# Refining a helical minibinder against FliJ

The target was FliJ from Salipiger, a helical protein of the bacterial flagellar export machinery. The binding site lay along a helix near its N terminus, where hydrophobic side chains sit among charged and polar ones.

Target sequence: MTPKQVRSLELVKRMRKLDLEAKAGRLGELRHKEAMLSGEMARLSDLLMRDNAQQPVETASYIPLFVKSVTAQSKIIEEHLTQTSAEREIQEEAVREAFGEVKSLDIVIGNAKAEIQAVRAKKEAAELEEIALMIHQRGKAHRTIR

Starting binder, 82 residues in two helices: MEEEEEEEEEEIEEIEALLEEMYQILEELVEALREARSEGDTRLEEFLIREIRRLSRLIERHIKAMRRLIRARRRRRRKRRR

Folding the sequences together gives this model.
């Protein structure tokens, strides 16, 4: 693998990291929405338990309408929560996949760089050996003249 | 209100910075593609074409997100003037 090919892979890795960051941001938005919907569900549940027990006699005839209204709203919020949770699970898988793509490129790039350096080091060693051999031959020739 | 507007301005600035980096990467990928074609490296050429297409789709998604934020900011500023 050439240094130019390694540079191309590094560019793709930068693009994959940007894609991962965007997907992680979307996941954070979905988690926030889930937390808000879950909080609203808890609030509505508390309203049903507390308000029913503490209503004065004069307003007792309104309790069935209040319960019906809160129950209908809770069902709507539950449907939104289910939808958001399903989207979150899909997005979690997308984030895991994007993270794996970045890590796979890290491994390939690292191995390619190590190979390039090994070839370079082998060439340097061969050049130094050739120079040392030339110096040795000159030393032999010099001694013989003697 | 002021806090929400500040957060929206930061998000717009973040997307703008992301787009600048994506355009820089796109320019470098196109240059790498030209080199691969001139060297006859067909496998690398095909790989780079696929990655350029993927980056183009990512850029499009972020442009759409930014336009959405700008329209929302414009609507809020009109409401405050009235």
């Amino acid at each position: 693998m050439t240094p130019k090919q390694v540079r191309s892979l590094e560019l793709v890795k930068r693009m994959r990291k940007l894609d991962l960051e965007a997907k992680a941001g979307r996941l954070g938005e979905l988690r926030h929405k889930e937390a808000m919907l879950s909080g609203e569900m808890a609030r509505l549940s508390d309203l049903l338990m507390r308000d029913n027990a503490q209503q004065p006699v004069e307003t007792a005839s309104y309790i069935p309408l209040f319960v019906k209204s809160v129950t209908a709203q809770s069902k709507i919020i539950e449907e939104h929560l289910t939808q958001t949770s399903a989207e979150r699970e899909i997005q979690e898988e997308a984030v895991r996949e994007a993270f794996g793509e970045v890590k796979s490129l890290d491994i390939v790039i690292g191995n390619a760089k190590a190979e390039i350096q090994a070839v370079r080091a082998k060439k340097e060693a061969a050049e130094l050996e050739e120079i040392a051999l030339m110096i040795h031959q000159r030393g032999k020739a010099h001694r013989t003249i003697r | 209100m002021e806090e929400e507007e500040e957060e929206e301005e930061e998000e717009i600035e973040e997307i703008e910075a992301l787009l600048e980096e994506m355009y820089q990467i796109l320019e470098e990928l196109v240059e790498a593609l030209r080199e691969a074609r001139s060297e006859g490296d067909t496998r690398l050429e095909e790989f780079l074409i696929r990655e350029i297409r993927r980056l183009s789709r990512l850029i499009e998604r972020h442009i759409k997100a930014m336009r959405r934020l700008i329209r929302a900011r414009r609507r809020r500023r009109r409401k405050r003037r009235r």

All structures here were computed, so read every effect on binding as a prediction and not a measurement. Each design was made from, and compared with, the best one so far, called the reference. Target residues are always labelled as such; all others belong to the binder.

## 1. E21R+L44Y

In helix 1, E21 formed a salt bridge with target R14 and touched target L18. In helix 2, L44 rested on target Q5. In the E21R+L44Y variant, the predicted interaction was strengthened, and this design became the reference.

R21 kept only the contact with target L18, while Y44 lay against target Q5 and S8, hydrogen bonding to target S8 and the backbone of target K4. Tyrosine's hydroxyl may have suited this polar patch, though either swap could have supplied the gain.

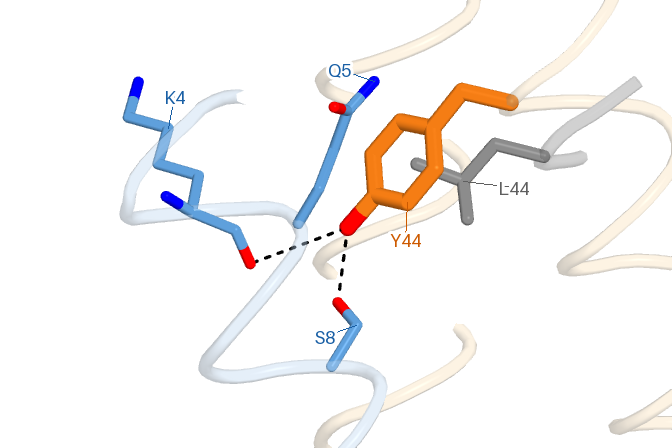
L44Y beside target K4, Q5 and S8, with the old side chain gray, the new one orange and target residues blue. In every panel, a dashed line is a polar contact in that particular model; the text counts only contacts that most of the models share.

## 2. E28D+L69V

E28 in helix 1 leaned on target L11, while L69 in helix 2 had no steady partner. Against the target, E28D+L69V made for a far worse predicted binder.

The model could not place it reliably. Aspartate's shorter reach was a possible cause, but there were no dependable contacts to check.

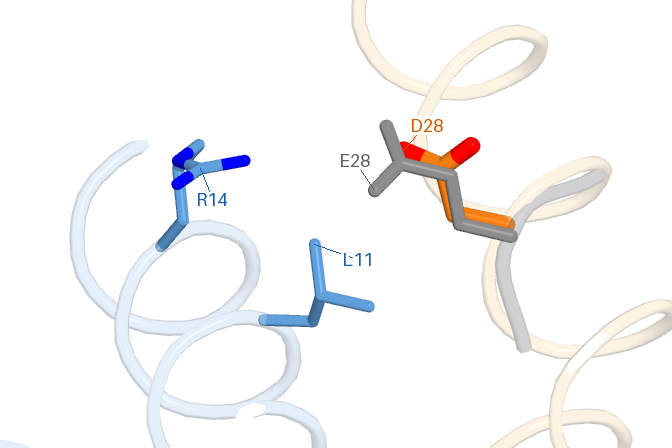
E28D near target L11 and R14.

## 3. E35G+L58Y

E35 in helix 1 paired with target K4, and L58 in helix 2 touched target D19. These swaps severely compromised predicted affinity.

No trustworthy pose emerged. Glycine removes the charge and can destabilize a helix, while tyrosine may have crowded the interface.

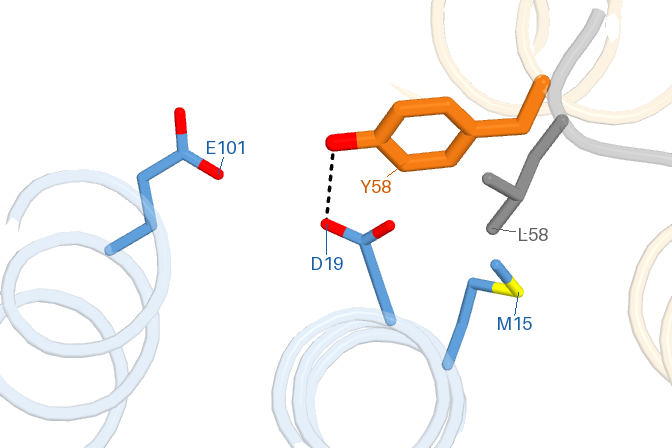
L58Y with target M15, D19 and E101.

## 4. E11N+E45A

E11 in helix 1 sat near the like-charged target E29; E45 in helix 2 made no lasting contact. In the E11N+E45A variant, the modelled interaction was weakened.

Neither new residue engaged the target. Removing an apparent repulsion might have been expected to help, so the contacts left this loss unexplained.

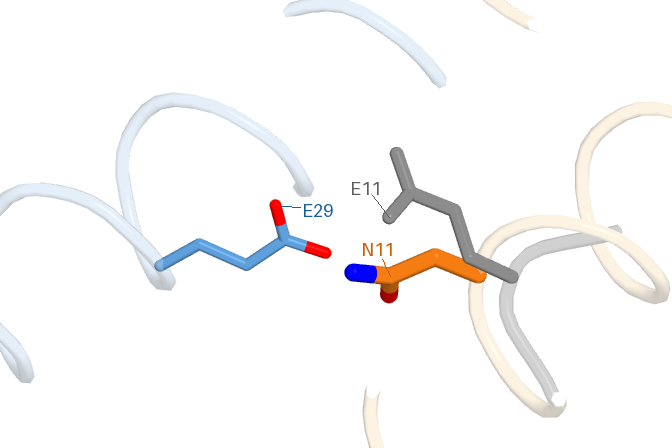
E11N near target E29.

## 5. L18I+R54E

The binder's L18, in helix 1, met target L18. R54 in helix 2 lay against the similarly positive target R16 and bridged to target E101. L18I+R54E made for a worse predicted binder.

I18 only grazed target L18 and A22, and E54 paired with target R16 in place of target E101. The new salt bridge may not have repaid the lost one or the looser packing.

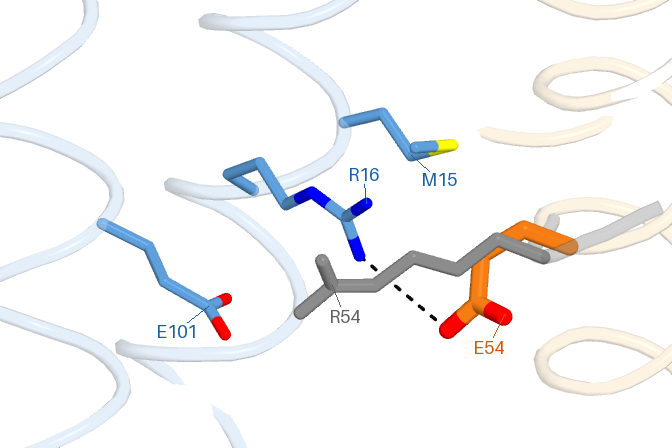
R54E among target M15, R16 and E101.

## 6. L48D+L55V

In helix 2, L48 brushed target S8 and L55 rested on target M15. The pair of swaps boosted predicted affinity and was carried forward.

D48 hydrogen bonded to target S8, and V55 touched target V12 and M15. M22 and L29 gained packing, although E51 lost its salt bridge to target R16. A polar partner for the serine and a closer hydrophobic fit plausibly outweighed the losses.

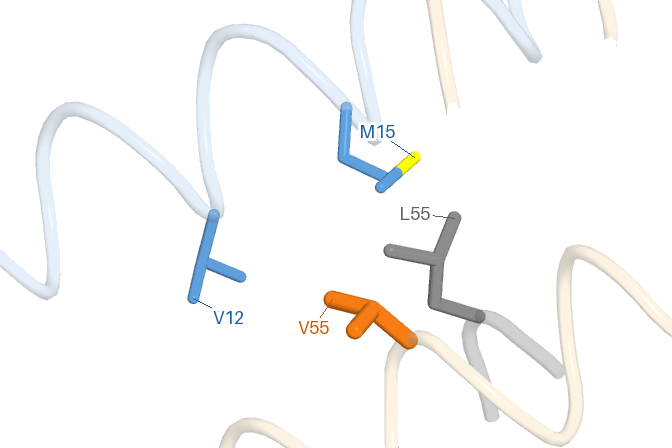
L55V beside target V12 and M15.

## 7. I25L+E35H

In helix 1, I25 nestled among target L11, R14 and M15, while E35 paired with target K4 and R7. In the I25L+E35H variant, the predicted interaction was greatly weakened.

The binder's placement became uncertain. Altered branching at position 25, the missing negative charge, or both may have been responsible.

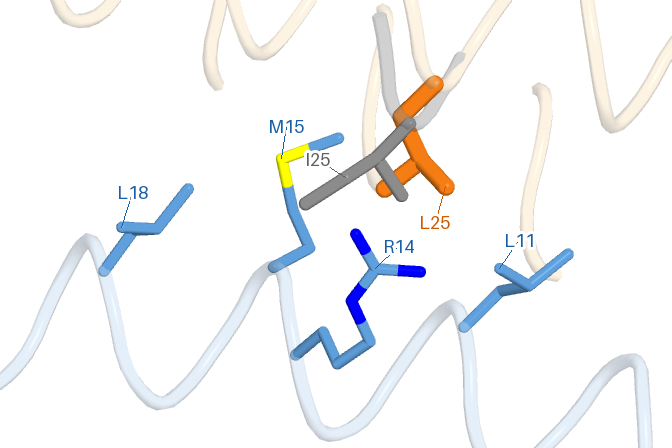
I25L, with the variant laid onto the earlier pose, near target L11, R14, M15 and L18.

## 8. E39W+L58I

E39, at the end of helix 1, bridged to target K4, and L58 touched target M15 and D19. E39W+L58I made for a much poorer binder in the model.

The binder adopted a different pose, with W39 on target H142 and I58 on target E124. This suggested that the original site had become a less favorable fit.

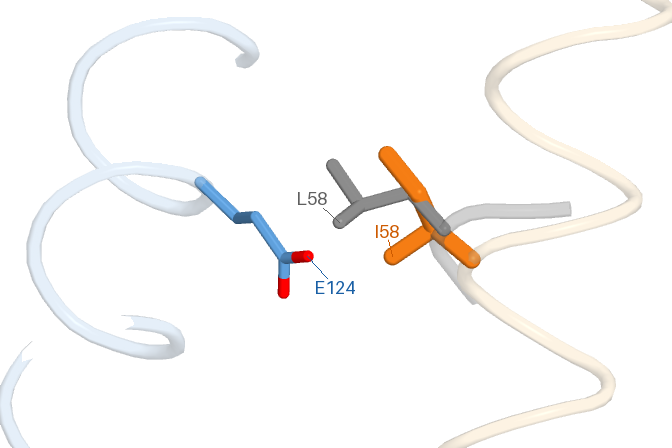
L58I near target E124, with the old binder laid onto the new pose.

## 9. I25L+Y44L

I25 contacted target L11, R14 and M15, and Y44 lay against target K4 and Q5. These swaps sharply compromised computed affinity.

L44 retained both neighbors, but L25 let go of target L11, and F47 and V55 each lost some packing. The contacts pointed toward position 25 without isolating it.

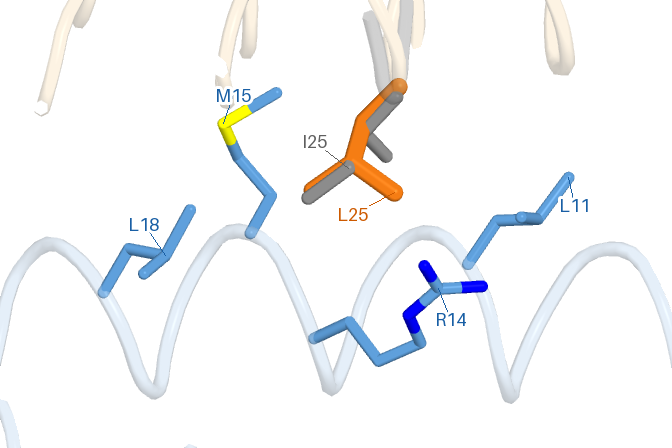
I25L among target L11, R14, M15 and L18.

## 10. E14R+L18I

In helix 1, E14 faced the like charge of target E29, and the binder's L18 touched target L18. In the E14R+L18I variant, the predicted interaction was strengthened, giving a new reference.

The binder's R14 formed a salt bridge with target E29 and lay over target G25. I18 fitted against target L18, E21 and A22, and E11 gained a bridge to target R26. Turning repulsion into attraction probably helped. L18I had packed loosely in design 5, so its fit seemed to depend on its surroundings.

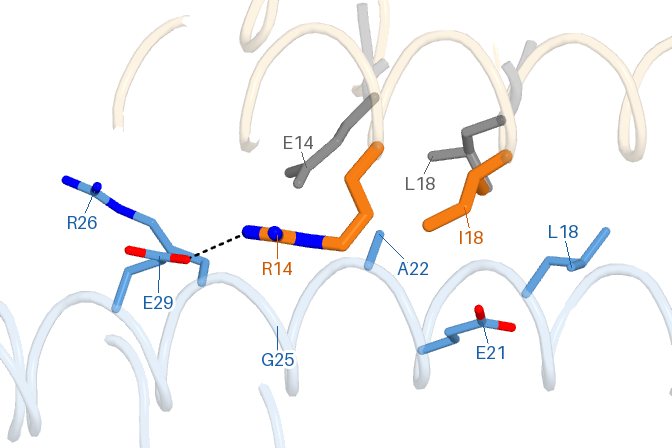
E14R and L18I with target L18, E21, A22, G25, R26 and E29.

## 11. I25L+L29M

I25 sat among target L11, R14 and M15, while L29, one turn along, touched target S8 and L11. Against the target, I25L+L29M made for a far worse predicted binder.

L25 exchanged target L11 for target L18, and M29 lost target S8. Both side chains remained hydrophobic, so shape was the likelier problem.

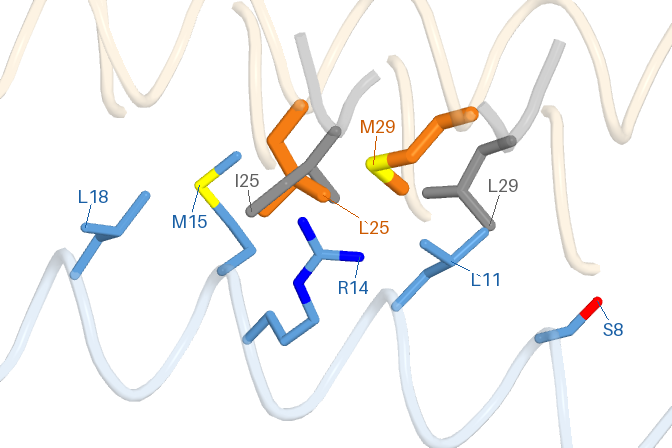
I25L and L29M beside target S8, L11, R14, M15 and L18.

## 12. E20K+Y44L

E20 in helix 1 had no steady partner. Y44 touched target K4 and Q5 and hydrogen bonded to target S8. The swaps roughly spared predicted affinity, and the reference stayed.

K20 remained uninvolved, while L44 kept the packing without the hydrogen bond. That bond therefore appeared dispensable here.

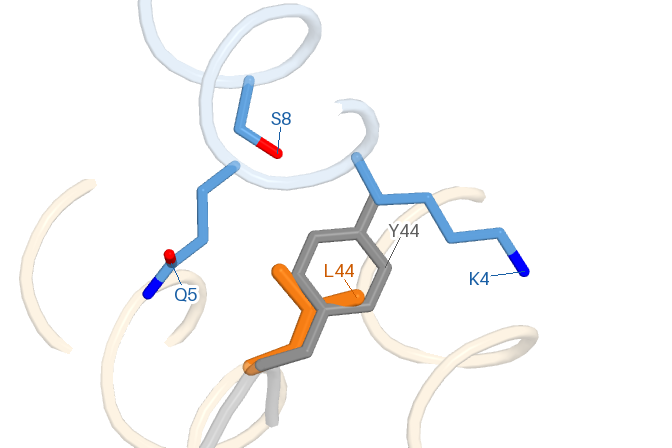
Y44L next to target K4, Q5 and S8.

## 13. E39P+D48E

E39 paired with target K4, and D48 hydrogen bonded to target S8. In the E39P+D48E variant, the modelled interaction was severely weakened.

Neither replacement held a contact, and I18 lost target L18 and E21. Proline removed a charge and may have distorted the helix end, while glutamate may have been too long for the serine.

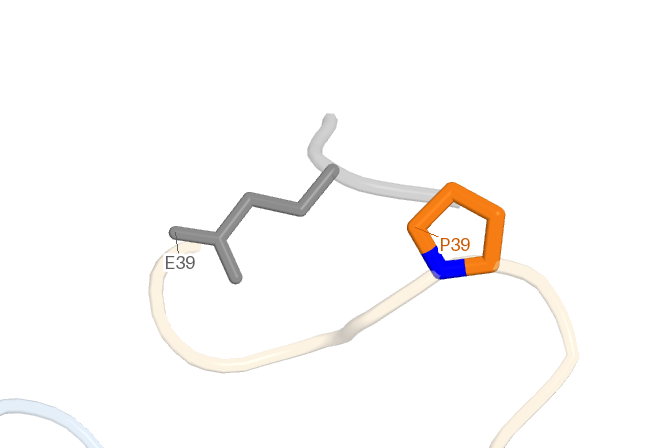
E39P, with the old binder laid onto the new pose and no target residue close enough to draw.

## 14. I25L+E28D

I25 touched target L11, R14 and M15; E28 leaned on target L11 and bridged to target R14. I25L+E28D made for a much weaker predicted binder.

L25 again lost target L11. D28 still touched that leucine but formed no salt bridge, probably because its side chain was one carbon shorter.

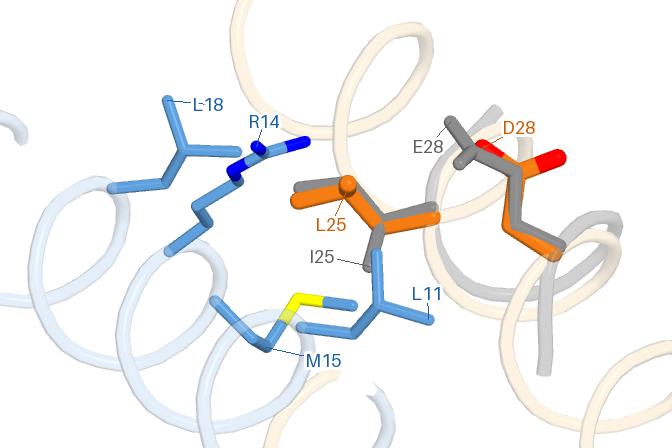
I25L and E28D with target L11, R14, M15 and L18.

## 15. I25L+V30I

I25 lay against target L11, R14 and M15, whereas V30, also in helix 1, had no regular contact. These swaps compromised predicted affinity.

I30 stayed out of the interface, and L25 once more missed target L11. This was the clearest hint that isoleucine's branching near the backbone fitted this patch better than leucine's shape.

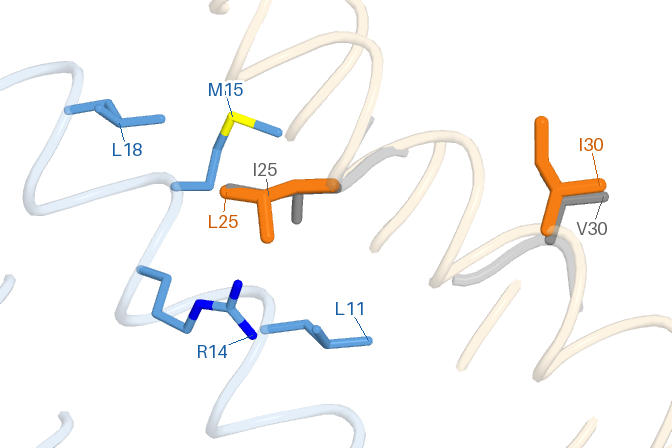
I25L and V30I, shown with target L11, R14, M15 and L18.

## 16. R43K+D48I

In helix 2, R43 skimmed target Q5 and D48 hydrogen bonded to target S8. In the R43K+D48I variant, the computed interaction was greatly weakened.

Neither new residue kept a partner, and both I18 and I25 lost packing. Isoleucine's side chain cannot hydrogen bond, so this result, like design 13, suggested that D48 helped seat the binder.

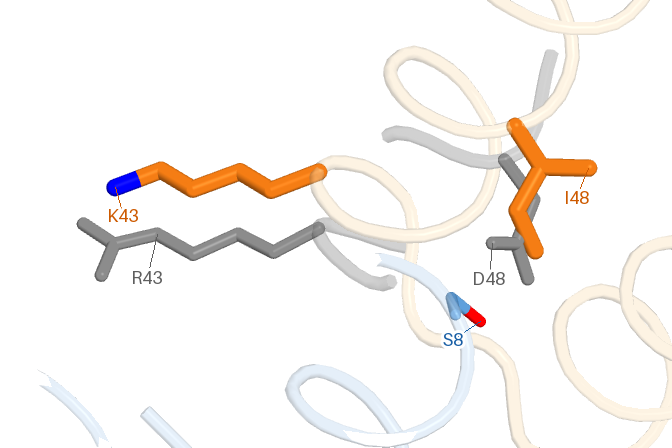
R43K and D48I with target S8.

## 17. E35N+Y44L

E35 bridged to target K4, while Y44 touched target K4 and Q5 and hydrogen bonded to target S8. E35N+Y44L made for an essentially unchanged predicted binder and was not adopted.

N35 lost the salt bridge, and L44 kept only the packing. Losing the charge at position 35 was thus unlikely to explain designs 3 and 7 by itself.

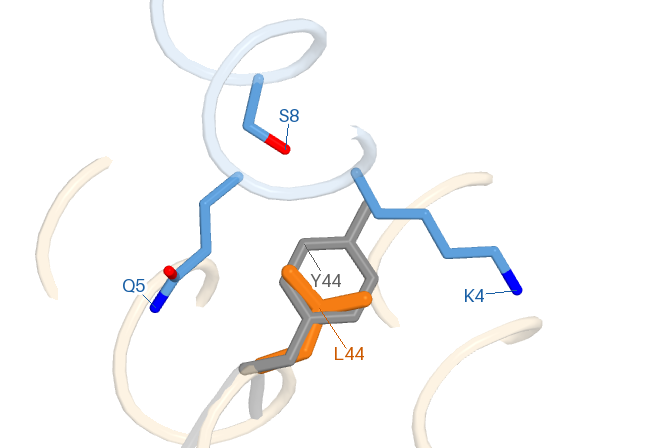
Y44L beside target K4, Q5 and S8.

## 18. R61P+H62N

In helix 2, R61 sat near the positive target R16, and H62 touched and hydrogen bonded to target D19. The swaps largely spared predicted affinity, leaving the reference in place.

P61 had no steady partner, and N62 only grazed target A22. Relief of repulsion may have offset the lost contacts, though this did not explain why a helix tolerated proline.

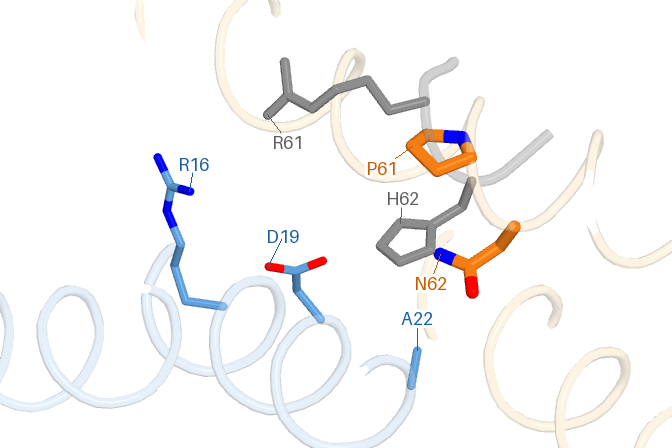
R61P and H62N near target R16, D19 and A22.

## 19. R14K+L58V

The binder's R14 covered target G25 and paired with target E29, while L58 touched target M15 and D19. R14K+L58V compromised predicted affinity.

K14 kept the salt bridge but lost target G25, and V58 reached only target D19. Both smaller side chains gave up packing, a likely reason for the decline.

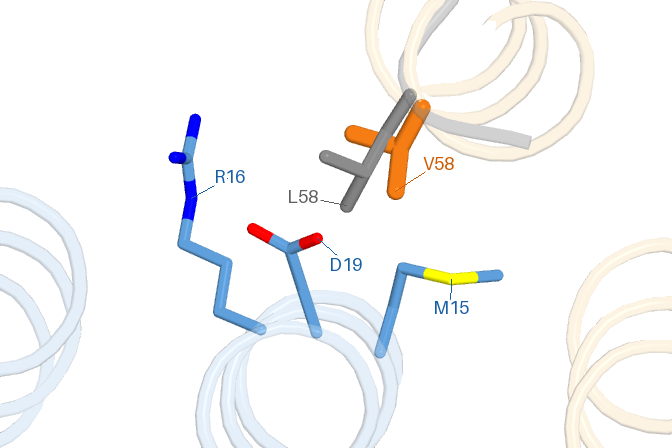
L58V beside target M15, R16 and D19.

## The resulting binder and what FliJ wants

Design 10 was the best overall. It carried E21R+L44Y, L48D+L55V and E14R+L18I, and was predicted to bind far better than the start.

Final sequence: MEEEEEEEEEEIERIEAILERMYQILEELVEALREARSEGDTRYEEFDIREIRRVSRLIERHIKAMRRLIRARRRRRRKRRR

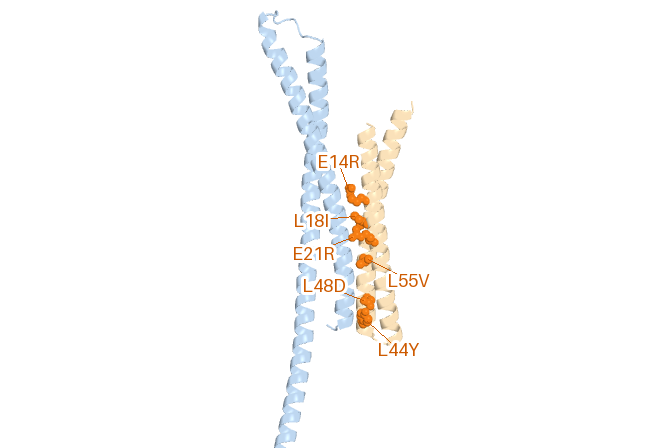
The final complex, with the target pale blue, the binder pale orange and side chains that differ from the start as orange spheres.

The predictions favored a closely fitted hydrophobic center over target L11, M15 and L18, supplied by the binder's I18, M22, I25, L29, V55 and L58, with F47 on target L9 nearby. Swaps always came in pairs, so preferences at single positions remain inferences. The best supported was isoleucine at 25, since every design with leucine there fared worse. Designs replacing L58 with tyrosine, isoleucine or valine also lost ground.

Around that center, the predictions favored polar side chains of suitable charge and length: arginine at 14 for target E29, glutamate at 28 for target R14, glutamate at 39 for target K4, and aspartate at 48 for target S8. Position 44 accepted tyrosine or leucine, and 35, 61 and 62 tolerated some change. On this evidence, avoid shortening E28, putting tryptophan or proline at 39, lengthening D48 or making it hydrophobic, and treating leucine and isoleucine as interchangeable in the center.